# Fitting a minibinder to the toxin RelE

A phenylalanine sits on an exposed strand of the target, beside helices bearing both hydrophobic and charged side chains. The target is the addiction module toxin RelE from an unclassified Candidatus Peregrinibacteria bacterium, and the binder is a 73-residue minibinder.

Target sequence: MQILFSGHFLSQINKLEKKFKSVKRDILDCLRVFNVESAVHIGKGIYKIRISSSDMNKGKSGAFRSYVYVKLAKQILVPLCIYLKSERESISIGEITYFAKKAKEEFLDYL

Starting binder: MKIRVVNPKFYEYFDRAAKVVDDLVDKYGLDVRLKIDPDDPDGEFELEMIPKRELSEEEKEELRKIFRERVLQ

Co-folded model of the target and the binder:
């Protein structure tokens, strides 16, 4: 499955890396084993994923939250956003929908 | 969905590409896209740079040089 990273998402993970040095590896490890059949679907091809941080000494499960858009017919996954759960309790459906709209516009030539 | 072992150098290239994106956005005002296939045994990826203004051929060559020097090494 191909993964398309926007500049916006890359900037988010660069900021997280300042505190969580393994975040890029943790994200890639999680996305590499992504299984749409077992993932939490929130509608319109958008899935919620939990990403463990290997930098939290105890291997705390679900330290990060991310939403991804999946175009299964094309075998494409587009990460929409990522955040640290301890800093943000939740993200609104409106905000997630906005990110998905922007991603679909940005990657129209792939989707 | 198939799970494949990814080339260990793949994470290194991803990290370099992501870091270069911040510099390119700041310096040139670019939109950027990074495509990867983590199941590709060759570990290839594609960085696409989308300028907000027309760039000169000299500026385009500078961007290619930055990518070669900071990501592909």
């Amino acid at each position: 499955m191909q993964i398309l990273f926007s500049g916006h998402f890359l900037s988010q993970i660069n900021k997280l890396e300042k505190k969580f040095k393994s975040v890029k590896r943790d994200i890639l490890d999680c996305l590499r084993v992504f299984n749409v059949e077992s993932a939490v679907h929130i509608g319109k091809g958008i899935y919620k994923i939990r990403i463990s941080s290997s930098d939290m000494n105890k291997g705390k499960s679900g330290a990060f939250r991310s939403y991804v858009y999946v175009k299964l017919a094309k075998q494409i996954l587009v990460p929409l956003c990522i955040y640290l759960k301890s800093e943000r309790e939740s993200i609104s459906i409106g905000e997630i929908t906005y990110f998905a709209k922007k991603a679909k516009e940005e990657f129209l030539d792939y989707l | 969905m198939k799970i494949r072992v990814v080339n260990p150098k793949f994470y290194e290239y991803f990290d370099r590409a992501a870091k270069v994106v911040d510099d390119l956005v700041d310096k040139y005002g670019l939109d950027v896209r990074l495509k990867i296939d983590p199941d590709d045994p060759d570990g290839e990826f594609e960085l696409e740079m989308i300028p907000k203004r027309e760039l000169s051929e000299e500026e385009k060559e500078e961007l290619r040089k930055i990518f070669r020097e900071r990501v592909l090494q």

The binder's second strand pairs with the strand carrying that phenylalanine, Phe5, while its first helix lies against the target's helices. All structures and effects on binding here come from computation, not laboratory tests. Each mutant is built from and compared with the reference, the best design so far.

## V21M and L34Y

Binder Val21 and Leu34 both touch target Leu10, and Leu34 also pairs with Phe5. Would swapping the reference for this mutant improve our hit?

Prediction: No, it is a large setback. No reliable complex emerges, perhaps because one or both larger side chains crowd target Leu10.

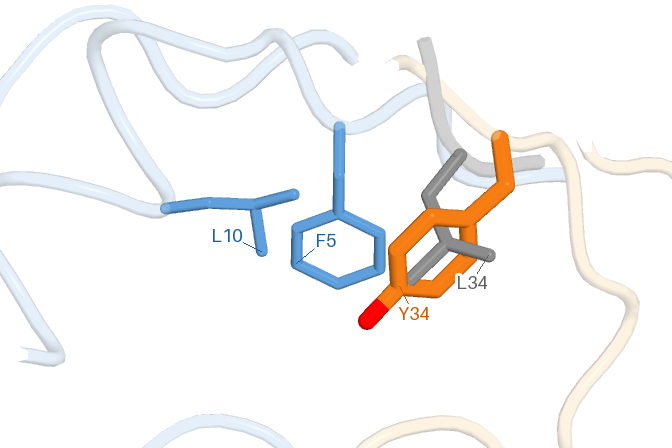
L34Y near target Phe5 and Leu10, with the old side chain gray, the new one orange and target residues blue. The close-ups each come from a single predicted structure, whose polar contacts are dashed; the text counts only contacts that most of the models share.

## K27R, L34I and K35R

Binder Lys27 has no lasting target contact, Leu34 rests on target Phe5 and Leu10, and Lys35 on Leu4 and Tyr110. Do these substitutions weaken the binder's hold?

Prediction: No, the modelled hold is about the same, and the reference stays. Ile34 preserves leucine's contacts. Arg35 adds a hydrogen bond to target Gln2, while binder Asp22 loses one to target Ser11, so small effects may cancel.

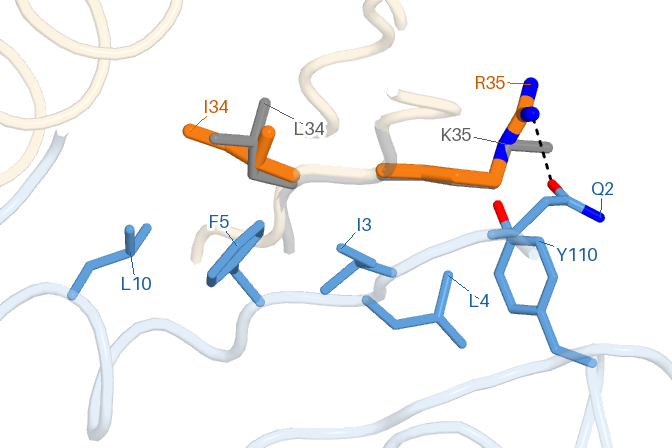
L34I and K35R with target Gln2, Leu4, Phe5, Leu10 and Tyr110.

## F10P, A18S and L34I

In the binder's helix, Phe10 grazes target Leu28, while Ala18 touches Lys24 and makes a backbone hydrogen bond to Asn14. Binder Leu34 covers target Phe5 and Leu10. If we introduce these substitutions, should we expect improvement?

Prediction: Yes, improvement is expected, and all three carry forward. Ser18 adds a hydrogen bond to target Lys24, Ile34 maintains the strand contacts, and Pro10 makes no steady contact. The serine hydroxyl plausibly helps, although its effect is not isolated.

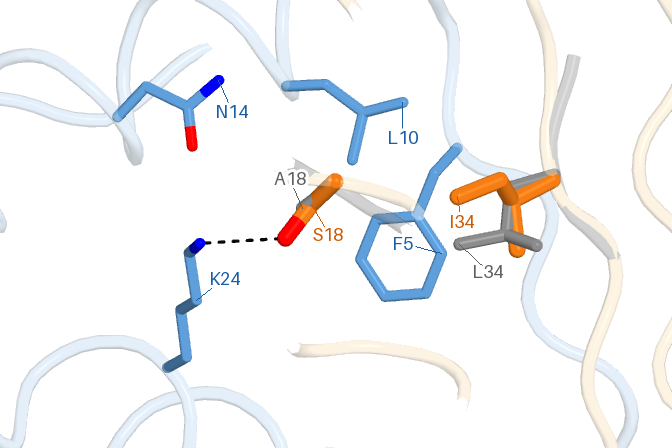
L34I and A18S with target Phe5, Leu10, Asn14 and Lys24.

## V20I and K35R

Binder Val20, in the helix, has no regular partner on the target, and Lys35 lies against target Leu4 and Tyr110. Would adopting this mutant improve our hit?

Prediction: Yes, it is an improvement and becomes the reference. Arg35 keeps the packing and hydrogen-bonds to target Gln2, while Ile20 stays off the interface. K35R brings no net gain in its earlier combination, so Ile20 or the changed background may matter too.

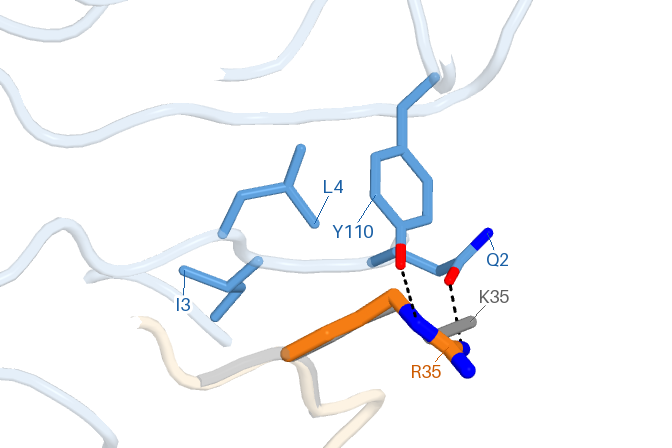
K35R with target Gln2, Ile3, Leu4 and Tyr110.

## F14D and I36Y

Binder Phe14 nestles among target Phe5, Leu10, Ile13, Lys24 and Leu28. Binder Ile36 pairs with target Ile3 and touches Phe5 and Leu28. Does replacing both loosen the hold?

Prediction: Yes, the computed hold is greatly reduced, with no dependable binding arrangement. Burying aspartate's charge in a hydrophobic patch is probably costly, and tyrosine may crowd the same patch.

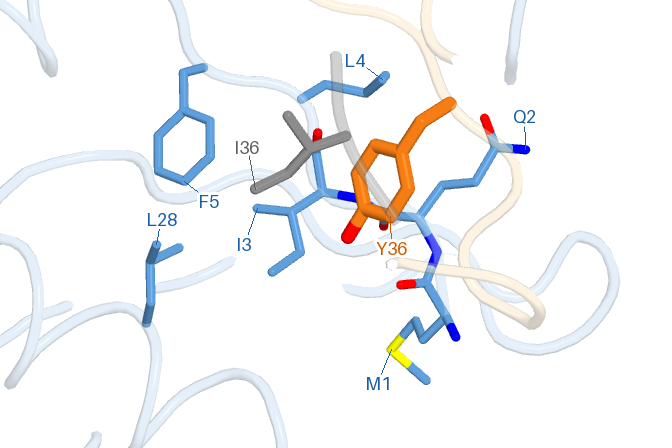
I36Y laid onto the reference pose, near target Met1 through Phe5 and Leu28.

## Y11Q, S18D and R33K

In the binder's helix, Tyr11 leans on target Arg25 and Leu28, and Ser18 bonds to target Asn14 and Lys24. On its strand, Arg33 forms a salt bridge with target Glu106 and touches Phe107. Should we expect these substitutions to help?

Prediction: No, expect a steep decline. The binder cannot be placed with confidence, so no contacts show which substitution is responsible.

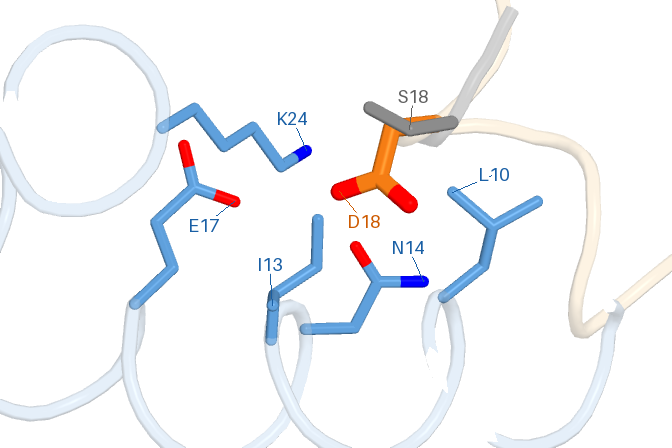
S18D superimposed on the reference pose, near target Asn14, Glu17 and Lys24.

## K2R and R33E

Binder Lys2, on the first strand, only brushes target Tyr110, while Arg33 engages both the backbone and the charge of target Glu106. Would this mutant be a step up from the reference?

Prediction: No, it is a setback. Arg2 finds no lasting partner. Glu33 still lies against target Glu106 and Phe107, but repulsion between neighbouring acids likely replaces the attraction.

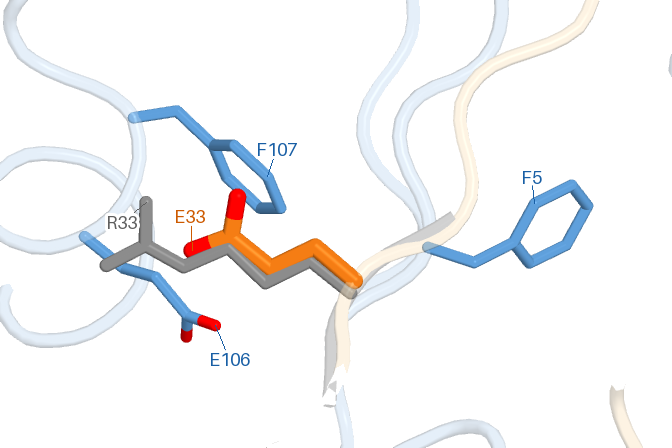
R33E with target Phe5, Glu106 and Phe107.

## S18G, R33E and D37G

Binder Ser18 hydrogen-bonds to target Lys24, Arg33 bridges to target Glu106, and loop residue Asp37 skims target Met1 and Gln2. Do these substitutions reduce the binder's grip?

Prediction: Yes, the expected grip falls sharply, and no convincing complex forms. Flexible glycines may compound the charge repulsion suspected for Glu33.

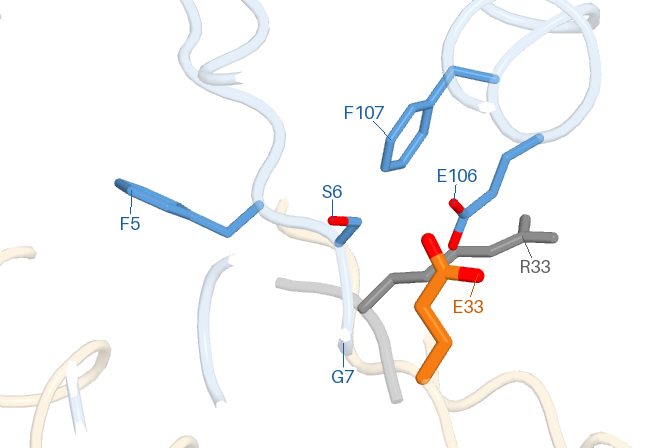
R33E overlaid on the reference pose, near target Phe5, Gly7, Glu106 and Phe107.

## D15E and K19D

On the binder's helix, Asp15 forms a salt bridge with target Lys24 and sits near Glu17. Binder Lys19 makes only glancing contact with target Asn14, Glu17 and Lys24. If we change both, should the binder improve?

Prediction: Yes, a large improvement is expected, and this becomes the reference. Asp19 takes over the salt bridge, despite nearby target Glu17, and Glu15 just brushes target Lys24 and Arg25. Trading a positive charge for a negative one beside Lys24 plausibly helps, though the substitutions are not tested apart.

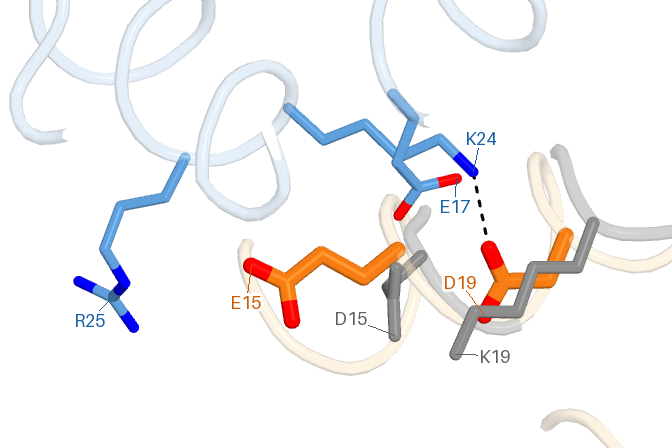
D15E and K19D with target Glu17, Lys24 and Arg25.

## Y11G and E15L

Binder Tyr11 now lies across target Arg25, Leu28 and Asp29, hydrogen-bonding to the last. Binder Glu15 hardly reaches target Lys24 and Arg25. Would switching to this mutant improve our hit?

Prediction: No, it is a step back. Leu15 settles against target Lys24 and Arg25, but Gly11 only grazes Leu28. The added packing apparently cannot repay the loss of the ring, and glycine may also destabilize the helix.

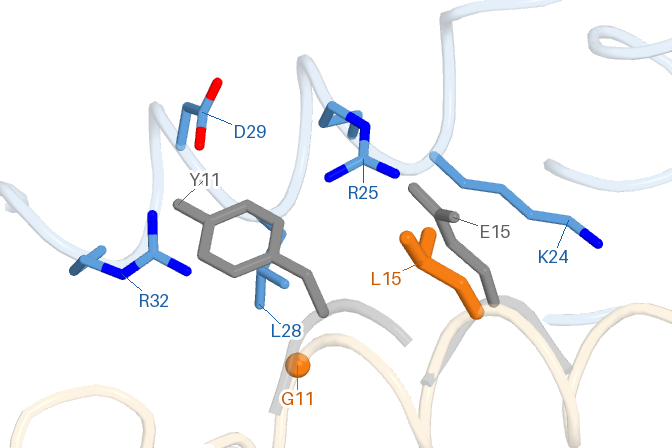
Y11G and E15L with target Lys24, Arg25, Leu28 and Asp29.

## Y11Q and K27R

Binder Tyr11 covers the target helix around Leu28, whereas Lys27 has no steady contact. Does this pair of substitutions weaken the hold?

Prediction: Yes, the modelled hold is much weaker. Gln11 touches target Arg25 and Leu28 but not Asp29, and Arg27 remains unengaged. Since K27R appears earlier without net harm, losing the broad aromatic surface is the likelier cause.

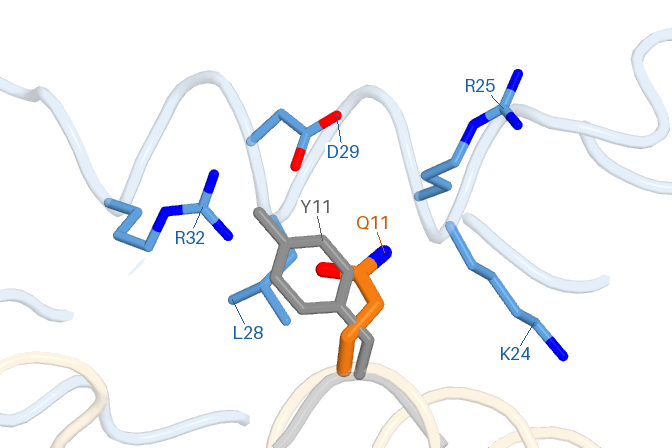
Y11Q with target Arg25, Leu28, Asp29 and Arg32.

## R33N and P38E

Binder Arg33 engages target Glu106 and Phe107, and Pro38, in the loop after the strand, rests on target Ile3 and Arg32. Should we expect a gain from replacing them?

Prediction: No, expect no meaningful change, so the reference stays. Asn33 hydrogen-bonds to target Glu106 and the Gly7 backbone. Glu38 pairs with the backbone of target Met1 and forms a salt bridge with Arg32. These gains may offset the losses, which include binder Tyr11's contacts with target Arg25 and Asp29.

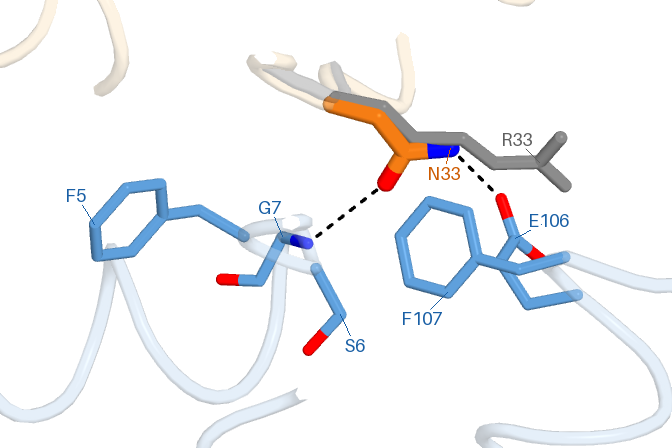
R33N with target Gly7, Glu106 and Phe107.

## Y11Q, D37I and P38E

Binder Tyr11 spans target Arg25, Leu28 and Asp29. In the binder's loop, Asp37 meets target Met1 and Gln2, and Pro38 meets target Ile3 and Arg32. Would this mutant make a better hit?

Prediction: No, it is a major setback. Gln11 retains only target Leu28, and Ile37 only Gln2. Glu38 bridges to target Arg32, but binder Asp39 loses its own bridge there, an exchange that probably does little to make up for the tyrosine.

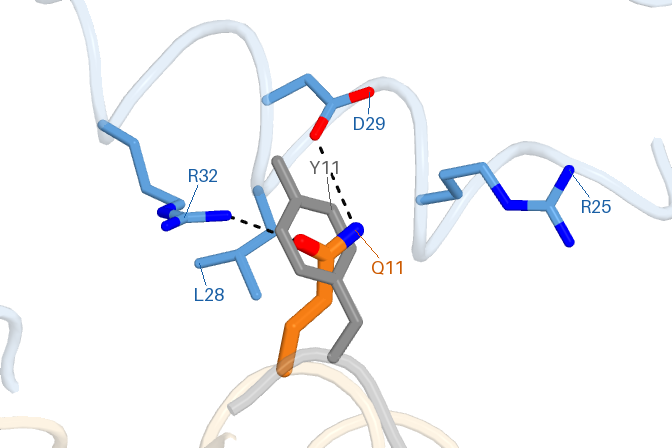
Y11Q beside target Arg25, Leu28, Asp29 and Arg32.

## Y11Q, P38E and G43P

Binder Tyr11 sits over target Leu28, Pro38 touches target Ile3 and Arg32, and loop residue Gly43 has no lasting contact. Does changing all three reduce the hold?

Prediction: Yes, the computed hold drops greatly. Gln11 misses target Asp29, Glu38 again takes over binder Asp39's bridge to target Arg32, and Pro43 stays clear. Every mutant containing Y11Q fares far worse, which implicates that substitution.

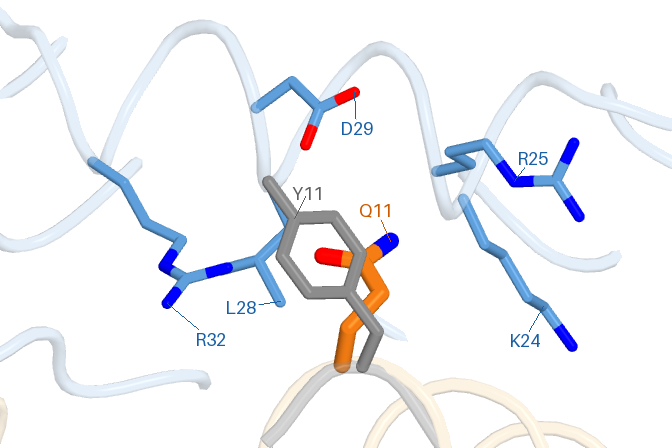
Y11Q among target Lys24, Arg25, Leu28, Asp29 and Arg32.

## D19Y, D22L and R33A

Binder Asp19 and Arg33 form salt bridges with target Lys24 and Glu106 respectively, while helix residue Asp22 skims target Asn14. If we remove these charges, should the binder improve?

Prediction: No, expect a large decline. Tyr19 touches target Asn14 and hydrogen-bonds to Glu17, and Leu22 meets target Ser11 and Asn14. Ala33 now grazes target Gln2, Ile3 and Leu4, suggesting a shifted binder. The new packing seems a poor trade for the salt bridges.

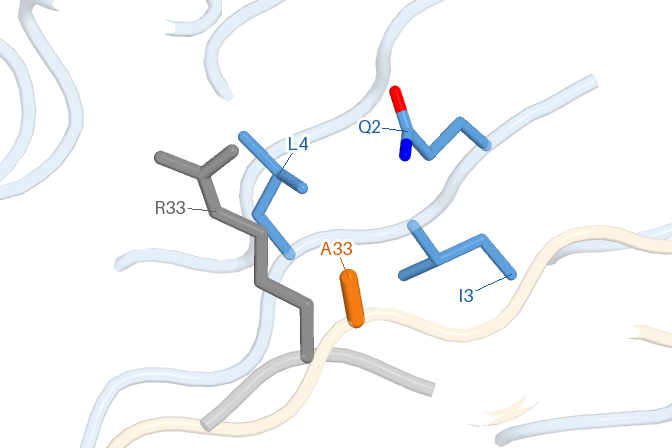
R33A near target Gln2, Ile3 and Leu4, with the reference binder laid onto the mutant's pose.

## Y11L and R33M

Binder Tyr11 and Arg33 each combine packing with polar bonds, to target Asp29 and Glu106 respectively. Would swapping in this hydrophobic pair improve our hit?

Prediction: No, it is a severe setback. Leu11 touches target Arg25 and Leu28, and Met33 touches target Phe107 and Tyr110, but the polar bonds vanish. Aliphatic packing alone appears insufficient at one or both positions.

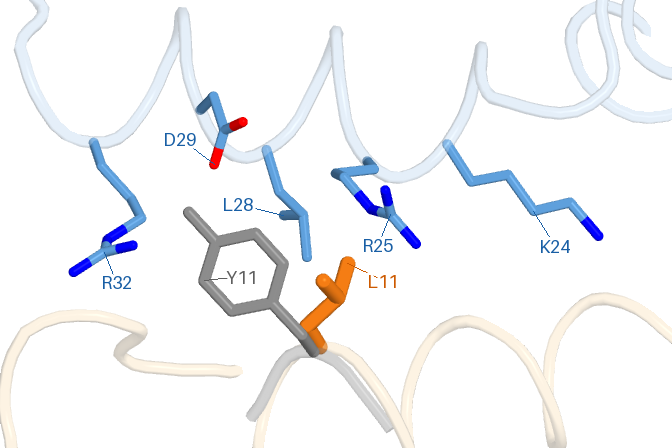
Y11L with target Arg25, Leu28, Asp29 and Arg32.

## F10P, D15E, A18S, K19D, V20I, L34I and K35R together

The best design is the reference established by D15E and K19D, and it is predicted to bind far better than the start.

Final binder: MKIRVVNPKPYEYFERASDIVDDLVDKYGLDVRIRIDPDDPDGEFELEMIPKRELSEEEKEELRKIFRERVLQ

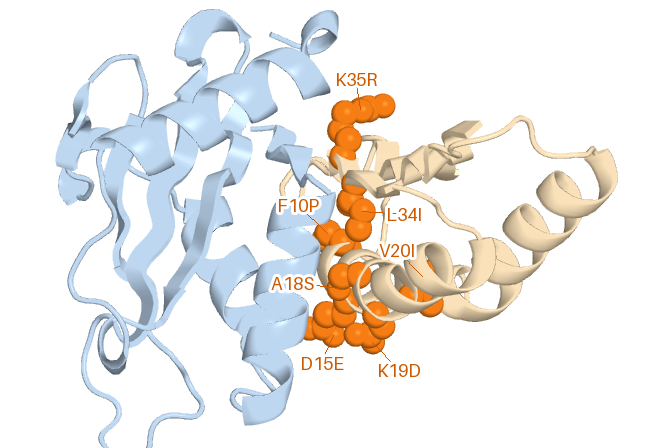
The whole final complex, with the target pale blue, the binder pale orange and side chains that differ from the start as orange spheres.

## What this target wants from a binder

The predictions favor a binder strand whose positions 32, 34 and 36 pair with the backbone of target Gly7, Phe5 and Ile3. Beside it, binder Phe14, Val21 and leucine or isoleucine at 34 cover the hydrophobic patch around target Phe5 and Leu10. Tyrosine is favored at binder position 11, over target Leu28. It is never replaced alone, but every mutant lacking it declines, and its ring may matter more than its hydrogen bond, which one mutant loses without net cost.

Around this core, the predictions favor matched polar groups: binder Ser18 and Asp19 facing target Lys24, binder Arg35 reaching target Gln2 and Tyr110, and a hydrogen-bond donor at 33 facing target Glu106. Arginine serves there, as does asparagine when accompanied by P38E.

With the caution that all substitutions come in groups, the predictions argue against charge or extra bulk in the hydrophobic core, an acid at binder position 33, glycine on the helix's binding face, and trading salt bridges for hydrophobic contact.